The target was a lipocalin-like domain-containing protein from Bacteroidota: MKLKHIILFATLLLLISCNLKSPGVPKEKLNYVGRWESLSMKLVITKDGSVEYERVEAGTSKSANAPLQKFEGDNFVIGALGINTTFVVSKPPHEENGIWKMTVDGEELQRTMQ

The starting binder was an antibody Fv: VH: QVQLQHSGGGLEQPGGSLRISCAASGFTFSNYIFSWVRQAPGKGLQWVSTILWSGSGTHYADSVRGRFTVSRDTSKNMVYLQMNSLRVEDTALYYCVKIRGYLQFWGQGTLVTVSS VL: DIQMTQSPATLSVSPGETVTLSCRASQSIGSRLAWYRHKAGQAPMILVSGASTRASGAPARFSGSGYGTEFTLTITSLQSEDFAVYYCLQLKTFDLTFGQGTKVEVK

Predicted starting complex, target first:
């Protein structure tokens, strides 16, 4: 492989890496961090702002793994490479009878401990 | 071929213990939540227990809480139900159910009989 | 806790008839409902998921409808294998709650 191709390839890898960054989860939103599950949805949010999402609905499946970009009120936005998705949170993280819950895109999720 | 193979059923005395198992094949085990559902003679279907993907997060019907323990072993693709302090009313056909969203697949069940 | 109530408890009908079974949830479950046919000695067979989506392998004569708290299963042109017990199941919470069943029997 010629030196030009190695340098160009390394430069492209660095640009892709920079587009995957997240500012992380703000201090006031740390209750969003964790693994959240329902019978049809898995949502994993890390403190560093990595979001893994999977949802299975009647005959279709959706998934994404993308950095957290920001919060808009209780809602949060994930995205990379100019493509963003907003998660609508109608009930933010809260505790009911010792169990942490939130409602995201109409799905009631329970936080699980690993 | 998707399969849920049951084992470990049988006859036990009240106060005894039994472990029943469900061996999974033909799908990616870690992608599924599992439930145990039972049917006593002449009764309807009754939920017993649910275990989430990673084995964290277990849920139990009130009638079995404190006596039954659900677990899973991803390395063996196995789901277990440890049944302690068995009662006559635990006599039932026990089904292992894999769950992903609204989709469920049921095993054939294993019979547990609790009698003197 | 969510409670599921099915009606009628028993339905006596002839082959070839069209029937409608009802299921009511004690609180809204959206579309998180499944219908099952259960024949003695067999595993329950899923007929409908997501309240209205016919399950893979379920005969076309089965259809579901409803949202929130009120749900129906319609069976057109009953076949001999349809004389069985039918259950609805809520899938909103991890404590998978079944209705008590509707027995469909030959008149």
């Amino acid at each position: 492989m010629k030196l030009k191709h190695i340098i160009l390839f390394a430069t492209l890898l660095l640009l892709i890496s920079c587009n995957l960054k997240s500012p992380g989860v703000p201090k006031e939103k740390l209750n969003y961090v964790g693994r959240w599950e329902s019978l049809s949805m898995k949502l994993v949010i890390t403190k560093d702002g990595s979001v893994e999402y999977e949802r299975v609905e009647a005959g279709t499946s959706k998934s994404a793994n993308a950095p957290l970009q920001k919060f808009e009120g209780d809602n949060f936005v994930i995205g990379a490479l100019g493509i963003n998705t907003t998660f609508v949170v109608s009930k933010p993280p809260h505790e009911e009878n010792g169990i942490w819950k939130m409602t995201v895109d109409g799905e009631e999720l329970q936080r699980t401990m690993q | 071929q998707v399969q849920l193979q049951h084992s470990g059923g049988g006859l036990e005395q009240p106060g005894g213990s039994l472990r029943i198992s469900c061996a999974a094949s033909g799908f990616t085990f870690s992608n599924y939540i599992f439930s145990w559902v039972r049917q006593a003679p002449g009764k309807g279907l009754q939920w017993v227990s649910t275990i989430l993907w990673s084995g964290s997060g277990t849920h139990y019907a009130d009638s079995v809480r404190g006596r039954f323990t659900v677990s899973r072993d991803t390395s063996k693709n196995m789901v277990y139900l440890q049944m302690n302090s068995l009662r006559v009313e635990d006599t039932a056909l026990y089904y292992c159910v894999k769950i992903r969203g609204y989709l469920q697949f049921w095993g054939q069940g294993t019979l547990v009989t609790v009698s003197s | 806790d969510i409670q599921m109530t099915q009606s009628p408890a028993t339905l006596s009908v002839s082959p070839g008839e069209t029937v409608t079974l009802s299921c009511r949830a004690s609180q809204s479950i959206g579309s998180r409902l499944a219908w099952y046919r259960h024949k003695a000695g067999q595993a329950p067979m899923i007929l409908v998921s997501g309240a209205s989506t016919r399950a893979s392998g379920a005969p076309a004569r089965f259809s579901g409808s409803g949202y929130g708290t009120e749900f129906t299963l319609t069976i057109t042109s009953l076949q001999s294998e349809d004389f069985a017990v039918y259950y609805c199941l809520q899938l909103k919470t991890f404590d998978l709650t079944f209705g008590q069943g509707t027995k469909v029997e030959v008149k």

Let's look first at the site. Target Leu39 sat in a loop, surrounded by hydrophobic antibody side chains. Nearby lay Ser40, Val56, Ala58 and charged strand residues, including Arg35, Glu37, Lys42, Glu57 and Glu107.

I'll mark antibody residues HC for heavy chain and LC for light chain; unmarked residues belong to the target. Numbering runs sequentially along each chain. All structures and outcomes here were computed, and none was measured at the bench.

## Trial 1: HC 53 and LC 91

We begin with HC tryptophan 53 to aspartate and LC leucine 91 to lysine. The tryptophan had rested against Glu37, Met41 and Lys42, and the leucine against Leu39.

Predicted affinity was higher, and both substitutions were carried forward. HC Asp53 formed a salt bridge with Lys42, despite lying near the negative Glu37, while LC Lys91 hydrogen-bonded to Ser40. HC Ile99 also came to pack against Leu39. Polar partners probably suited these polar neighbours, though neither substitution can claim the credit alone.

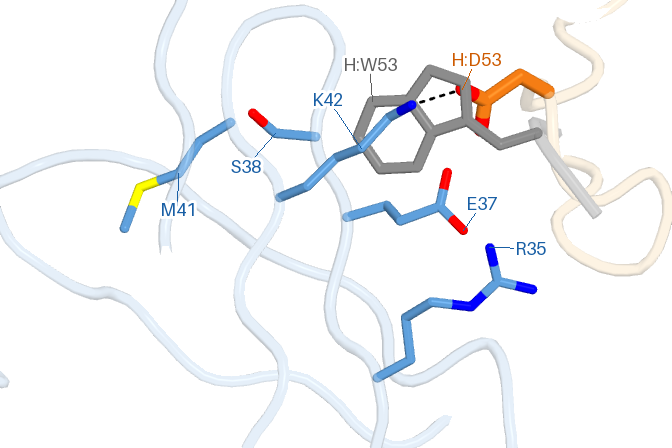
HC tryptophan 53 to aspartate near Glu37, Met41 and Lys42, with the old side chain gray, the new one orange and target residues blue. The close-ups each come from a single predicted structure, whose polar contacts are dashed; the text counts only contacts that most of the models share.

## Trial 2: HC 100 and LC 49

Next came HC arginine 100 to glycine and, in the framework, LC serine 49 to valine. The arginine had packed against Val56, while the serine only grazed Ala58.

This pair underperformed badly in silico and was dropped. With no reliable pose to inspect, we can only suspect that glycine removed useful packing and loosened the third HC loop.

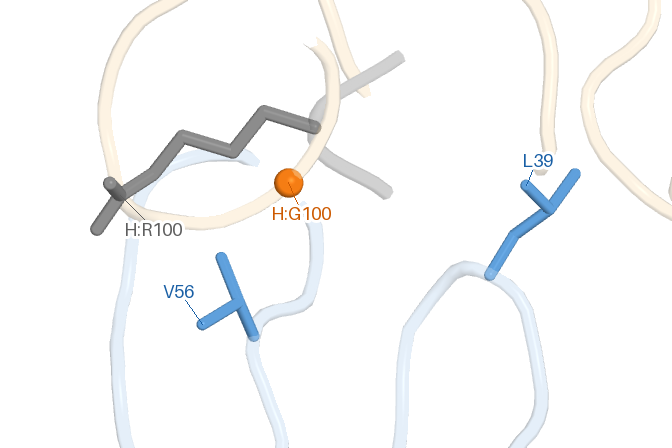
HC arginine 100 to glycine, with Leu39 and Val56.

## Trial 3: HC 103 and LC 91

HC leucine 103 to phenylalanine accompanied a reversal, LC lysine 91 to leucine. HC Leu103 had brushed Leu39, and the lysine had bonded to Ser40.

Predicted affinity was lower than for the best design so far. The phenylalanine found no lasting contact, and LC Leu91 returned to Leu39 without the Ser40 bond. Losing that bond, along with HC Ile99's packing on Leu39, may explain the decline.

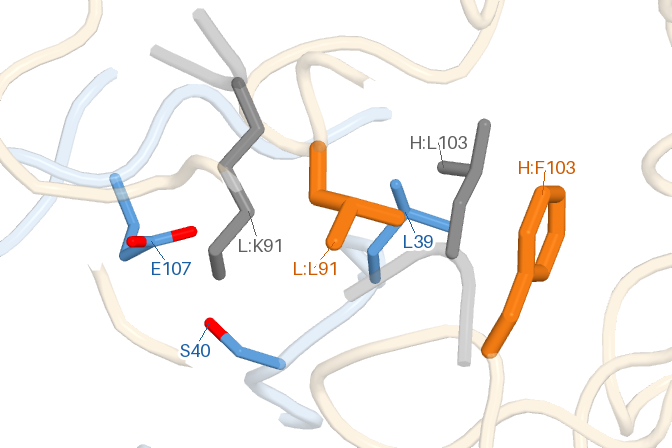
LC lysine 91 to leucine and HC leucine 103 to phenylalanine, with Leu39, Ser40 and Glu107.

## Trial 4: HC 53 and LC 96

Now consider HC aspartate 53 to proline with LC leucine 96 to histidine. The aspartate had paired with Lys42, and the leucine had lain against Leu39.

These substitutions were expected to reduce affinity sharply, and no dependable pose emerged. Proline may have distorted its loop, while histidine may have been too polar a neighbour for Leu39.

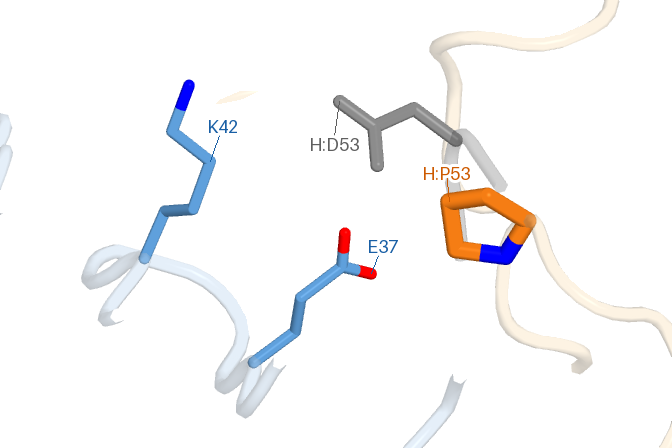
HC aspartate 53 to proline, with Glu37 and Lys42.

## Trial 5: HC 53 and LC 91

This trial combined HC aspartate 53 to tyrosine with LC lysine 91 to leucine, replacing the partners of Lys42 and Ser40.

The design underperformed in silico. HC Tyr53 packed against Glu37 and bonded to it through its backbone, and LC Leu91 again met Leu39. The added packing apparently did not repay the lost salt bridge and Ser40 bond.

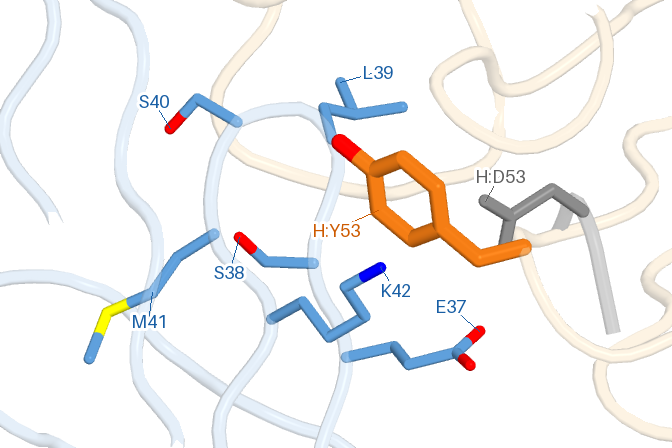
HC aspartate 53 to tyrosine, beside the stretch from Glu37 to Lys42.

## Trial 6: HC 54 and LC 93

Here the substitutions were HC serine 54 to asparagine and LC threonine 93 to arginine. The serine had hydrogen-bonded to Glu37; the threonine had scarcely reached Glu108.

Predicted affinity came out lower. LC Arg93 gained a salt bridge with Glu108 but approached the positive Lys101. HC Asn54 made only glancing contacts, and LC Lys91 lost its Ser40 bond. The new salt bridge probably could not offset the repulsion and the missing hydrogen bonds.

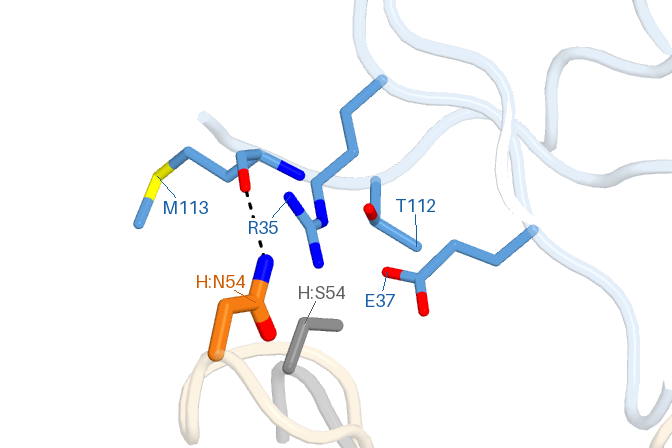
HC serine 54 to asparagine, with Arg35, Glu37, Thr112 and Met113.

## Trial 7: HC 101 and LC 49

HC glycine 101 to proline was paired with LC serine 49 to tyrosine. The glycine's backbone had hydrogen-bonded to Ser40 and to the backbone of Leu39, while the serine skimmed Ala58.

Against the best design so far, this underperformed in silico. HC Pro101 packed against Val56 and LC Tyr49 against Ala58, but the glycine's bonds disappeared, as did the Lys42 salt bridge. Proline is rigid and lacks a backbone amide hydrogen, which likely made it a poor substitute here.

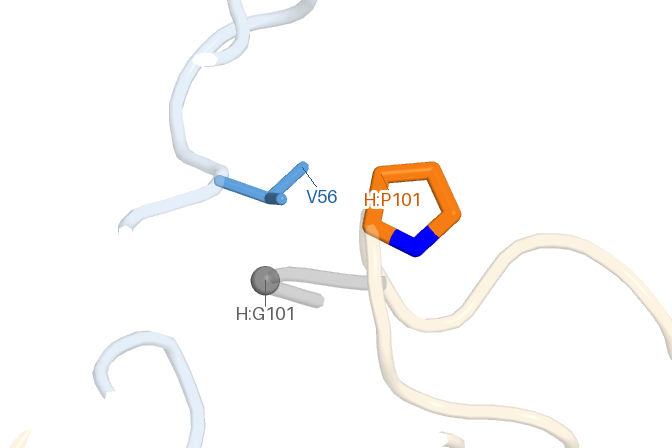
HC glycine 101 to proline near Val56, with the old binder laid onto the new pose.

## Trial 8: HC 52 and HC 103

Then came HC leucine 52 to methionine and HC leucine 103 to serine. The former leucine had packed against Glu37, and the latter had lightly touched Leu39.

Predicted affinity was far lower. Methionine still met Glu37, and the serine made no stable contact. Elsewhere, HC Ser54 lost its bond to Glu37, HC His59 its bond to Gln110, and HC Ile99 its packing on Leu39. One or both leucines may have held these neighbours in position.

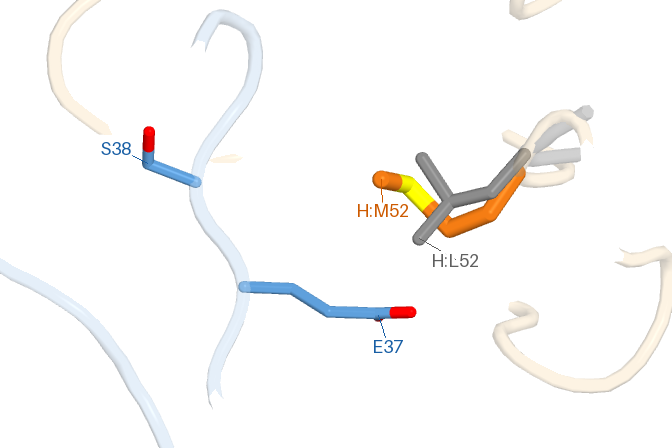
HC leucine 52 to methionine near Glu37 and Ser38, with the old binder laid onto the new pose.

## Trial 9: HC 99 and HC 101

Both substitutions fell in the third HC loop: isoleucine 99 to tyrosine and glycine 101 to methionine. The isoleucine had touched Leu39, and the glycine had bonded to Leu39 and Ser40.

Together they were expected to reduce affinity greatly. No trustworthy pose was found, perhaps because the larger side chains left too little room for the target's loop.

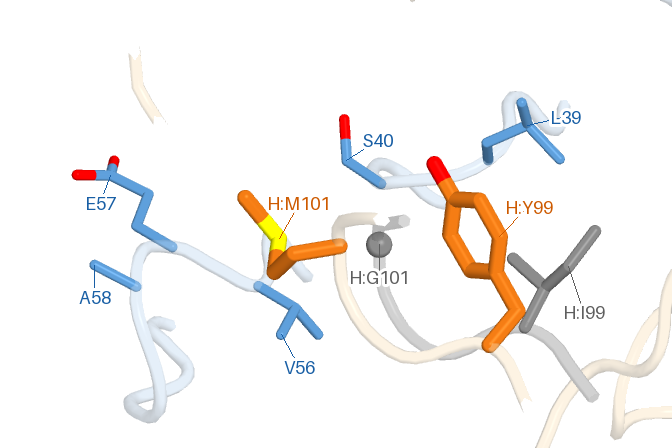
HC glycine 101 to methionine and HC isoleucine 99 to tyrosine, with Leu39, Ser40 and Val56 to Ala58.

## Trial 10: HC 28 and HC 53

The best design so far, still that of trial 1, received HC threonine 28 to aspartate and HC aspartate 53 to glutamine. The threonine had no regular target contact; HC Asp53 had paired with Lys42 beside Glu37.

This design outperformed in silico, and both substitutions stayed. HC Gln53 hydrogen-bonded to Arg35 and, through its backbone, to Glu37, while HC Ser56 gained packing on Met113. A neutral amide plausibly relieved the repulsion with Glu37. HC Asp28 made no steady contact, although its contribution cannot be excluded.

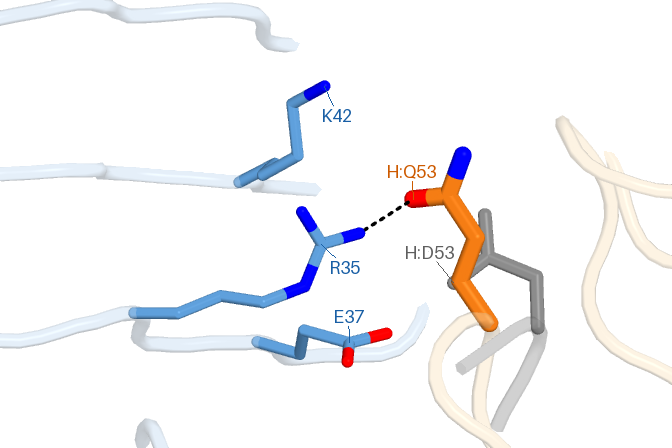
HC aspartate 53 to glutamine, with Arg35, Glu37 and Lys42.

## Trial 11: LC 30 and LC 32

Over in the first LC loop, glycine 30 to aspartate came with arginine 32 to lysine. The glycine had no steady partner. The arginine had formed a salt bridge with Glu107 and packed and bonded against Gly106, close to the positive Arg55.

The pair was expected to enhance affinity and was carried forward. LC Lys32 kept the salt bridge, remained near Arg55 and lost the Gly106 contacts, while LC Asp30 gained no lasting partner. These contacts do not explain the improvement.

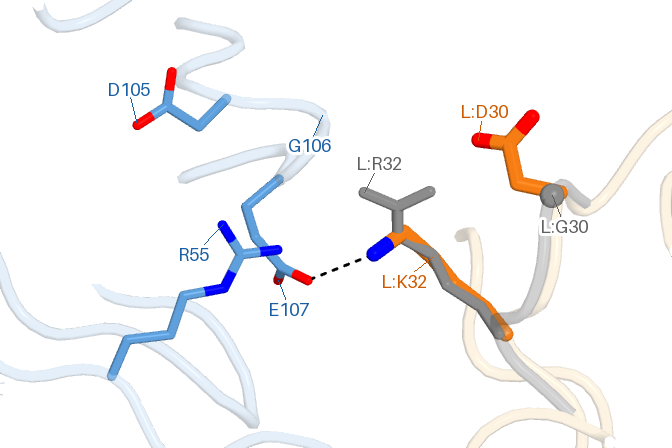
LC arginine 32 to lysine and LC glycine 30 to aspartate, with Arg55, Gly106 and Glu107.

## Trial 12: HC 30 and LC 94

Next were HC serine 30 to aspartate and LC phenylalanine 94 to proline. The serine had no stable contact, while the phenylalanine had lain across Ser38, Leu39, Glu108, Leu109 and Gln110.

Predicted affinity was lower. HC Asp30 found no steady partner, LC Pro94 only grazed Leu39, and HC Gly101 lost its backbone bond to Leu39. Proline was probably too small to replace the aromatic ring, despite some new packing elsewhere.

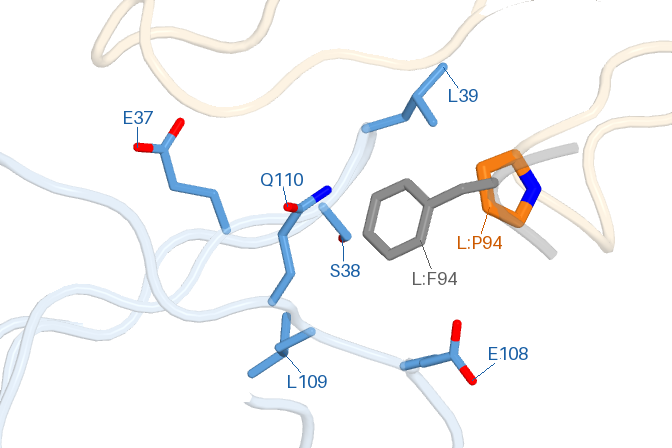
LC phenylalanine 94 to proline, with Ser38, Leu39 and Glu108 to Gln110.

## Trial 13: HC 53 and LC 53

HC glutamine 53 to asparagine came with LC threonine 53 to tryptophan. The glutamine had bonded to Arg35 and Glu37, and the threonine had rested on Ala58.

The result underperformed in silico. Tryptophan still touched Ala58, and HC Asn53 kept the backbone bond to Glu37 but lost Arg35, probably because it was shorter. The bond between HC Gly101 and Leu39 also went.

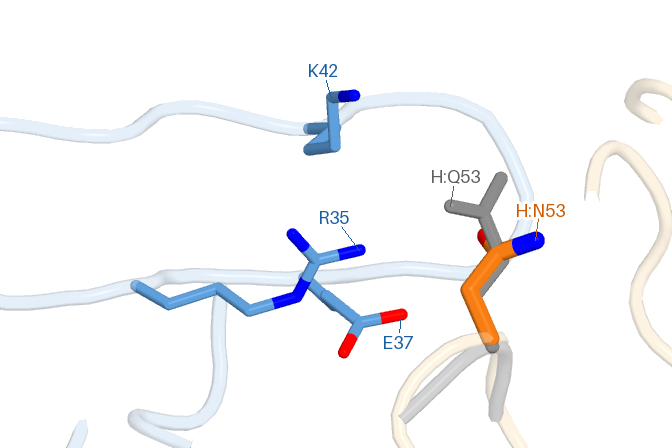
HC glutamine 53 to asparagine, with Arg35, Glu37 and Lys42.

## Trial 14: HC 101 and LC 94

Now take HC glycine 101 to lysine with LC phenylalanine 94 to lysine. The glycine had bonded to Leu39 and Ser40, and the ring had spanned Ser38, Leu39 and Glu108 to Gln110.

Predicted affinity was much lower, and the complex could not be placed with confidence. Long, charged side chains likely suited neither the close backbone approach nor the ring's packing site.

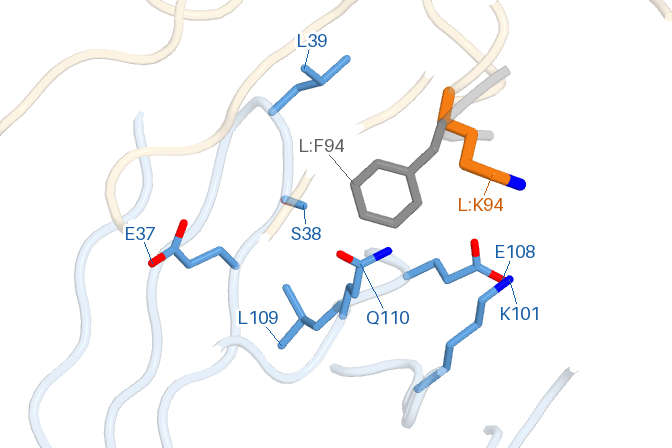
LC phenylalanine 94 to lysine, with Leu39, Lys101 and Glu108 to Gln110.

## Trial 15: HC 53 and LC 94

This trial joined HC glutamine 53 to histidine with LC phenylalanine 94 to tyrosine. The glutamine had engaged Arg35 and Glu37; the phenylalanine had packed between the Leu39 loop and the Glu108 strand.

It underperformed by a wide margin in silico. HC His53 bonded to and packed against Glu37 but lost Arg35. LC Tyr94 hydrogen-bonded to the backbones of Glu37, Glu108 and Gln110, yet packed only against Ser38, and HC Gly101 lost its Leu39 bond. Accommodating the new hydrogen bonds may have disturbed the fit around Leu39.

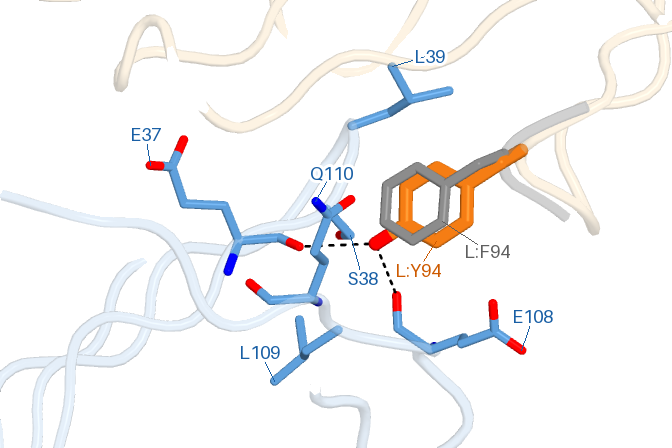
LC phenylalanine 94 to tyrosine, with Glu37 to Leu39 and Glu108 to Gln110.

## Trial 16: HC 52 and LC 53

HC leucine 52 to isoleucine was combined with LC threonine 53 to alanine. The old residues had packed against Glu37 and Ala58, respectively.

These substitutions were expected to reduce affinity severely, and they left no reliable pose. Isoleucine's branch near the backbone may have fitted poorly, or alanine may have given up useful packing.

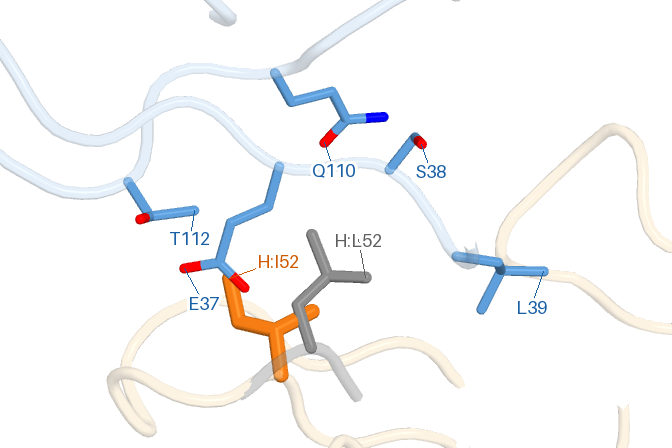
HC leucine 52 to isoleucine, with Glu37, Ser38, Gln110 and Thr112.

## The best design and its lessons

The overall best design came from trial 11: VH: QVQLQHSGGGLEQPGGSLRISCAASGFDFSNYIFSWVRQAPGKGLQWVSTILQSGSGTHYADSVRGRFTVSRDTSKNMVYLQMNSLRVEDTALYYCVKIRGYLQFWGQGTLVTVSS VL: DIQMTQSPATLSVSPGETVTLSCRASQSIDSKLAWYRHKAGQAPMILVSGASTRASGAPARFSGSGYGTEFTLTITSLQSEDFAVYYCLQKKTFDLTFGQGTKVEVK

It carried HC Asp28, HC Gln53, LC Asp30, LC Lys32 and LC Lys91. Its predicted affinity was far higher than the starting binder's, although the modelled interface was only moderately confident.

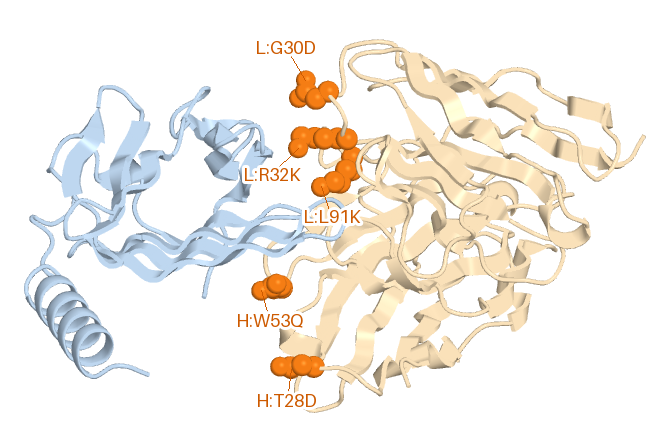
The whole final complex, with the target pale blue, the binder pale orange and side chains that differ from the start as orange spheres.

So what did this target want? The predictions favored a hydrophobic surround for Leu39, supplied by HC Ile33, HC Ile99, LC Phe94 and LC Leu96, with the backbone of HC Gly101 bonding to Leu39 and Ser40.

Around that centre they favored well-matched polar groups: a neutral amide at HC 53 long enough to reach Arg35, and a small hydroxyl at HC 54 for Glu37. Lysine at LC 32 paired with Glu107, while lysine at LC 91 ultimately packed against Leu39, bonded to Ser40 and formed a salt bridge with Glu57.

They argued against adding a side chain at HC 101, replacing LC Phe94, removing the side chain of HC Arg100, or disturbing the leucines at HC 52, HC 103 and LC 96. Because substitutions came in pairs, each preference remains an inference, but new contacts did not rescue any design that gave up its modelled hold on Leu39 or Ser40.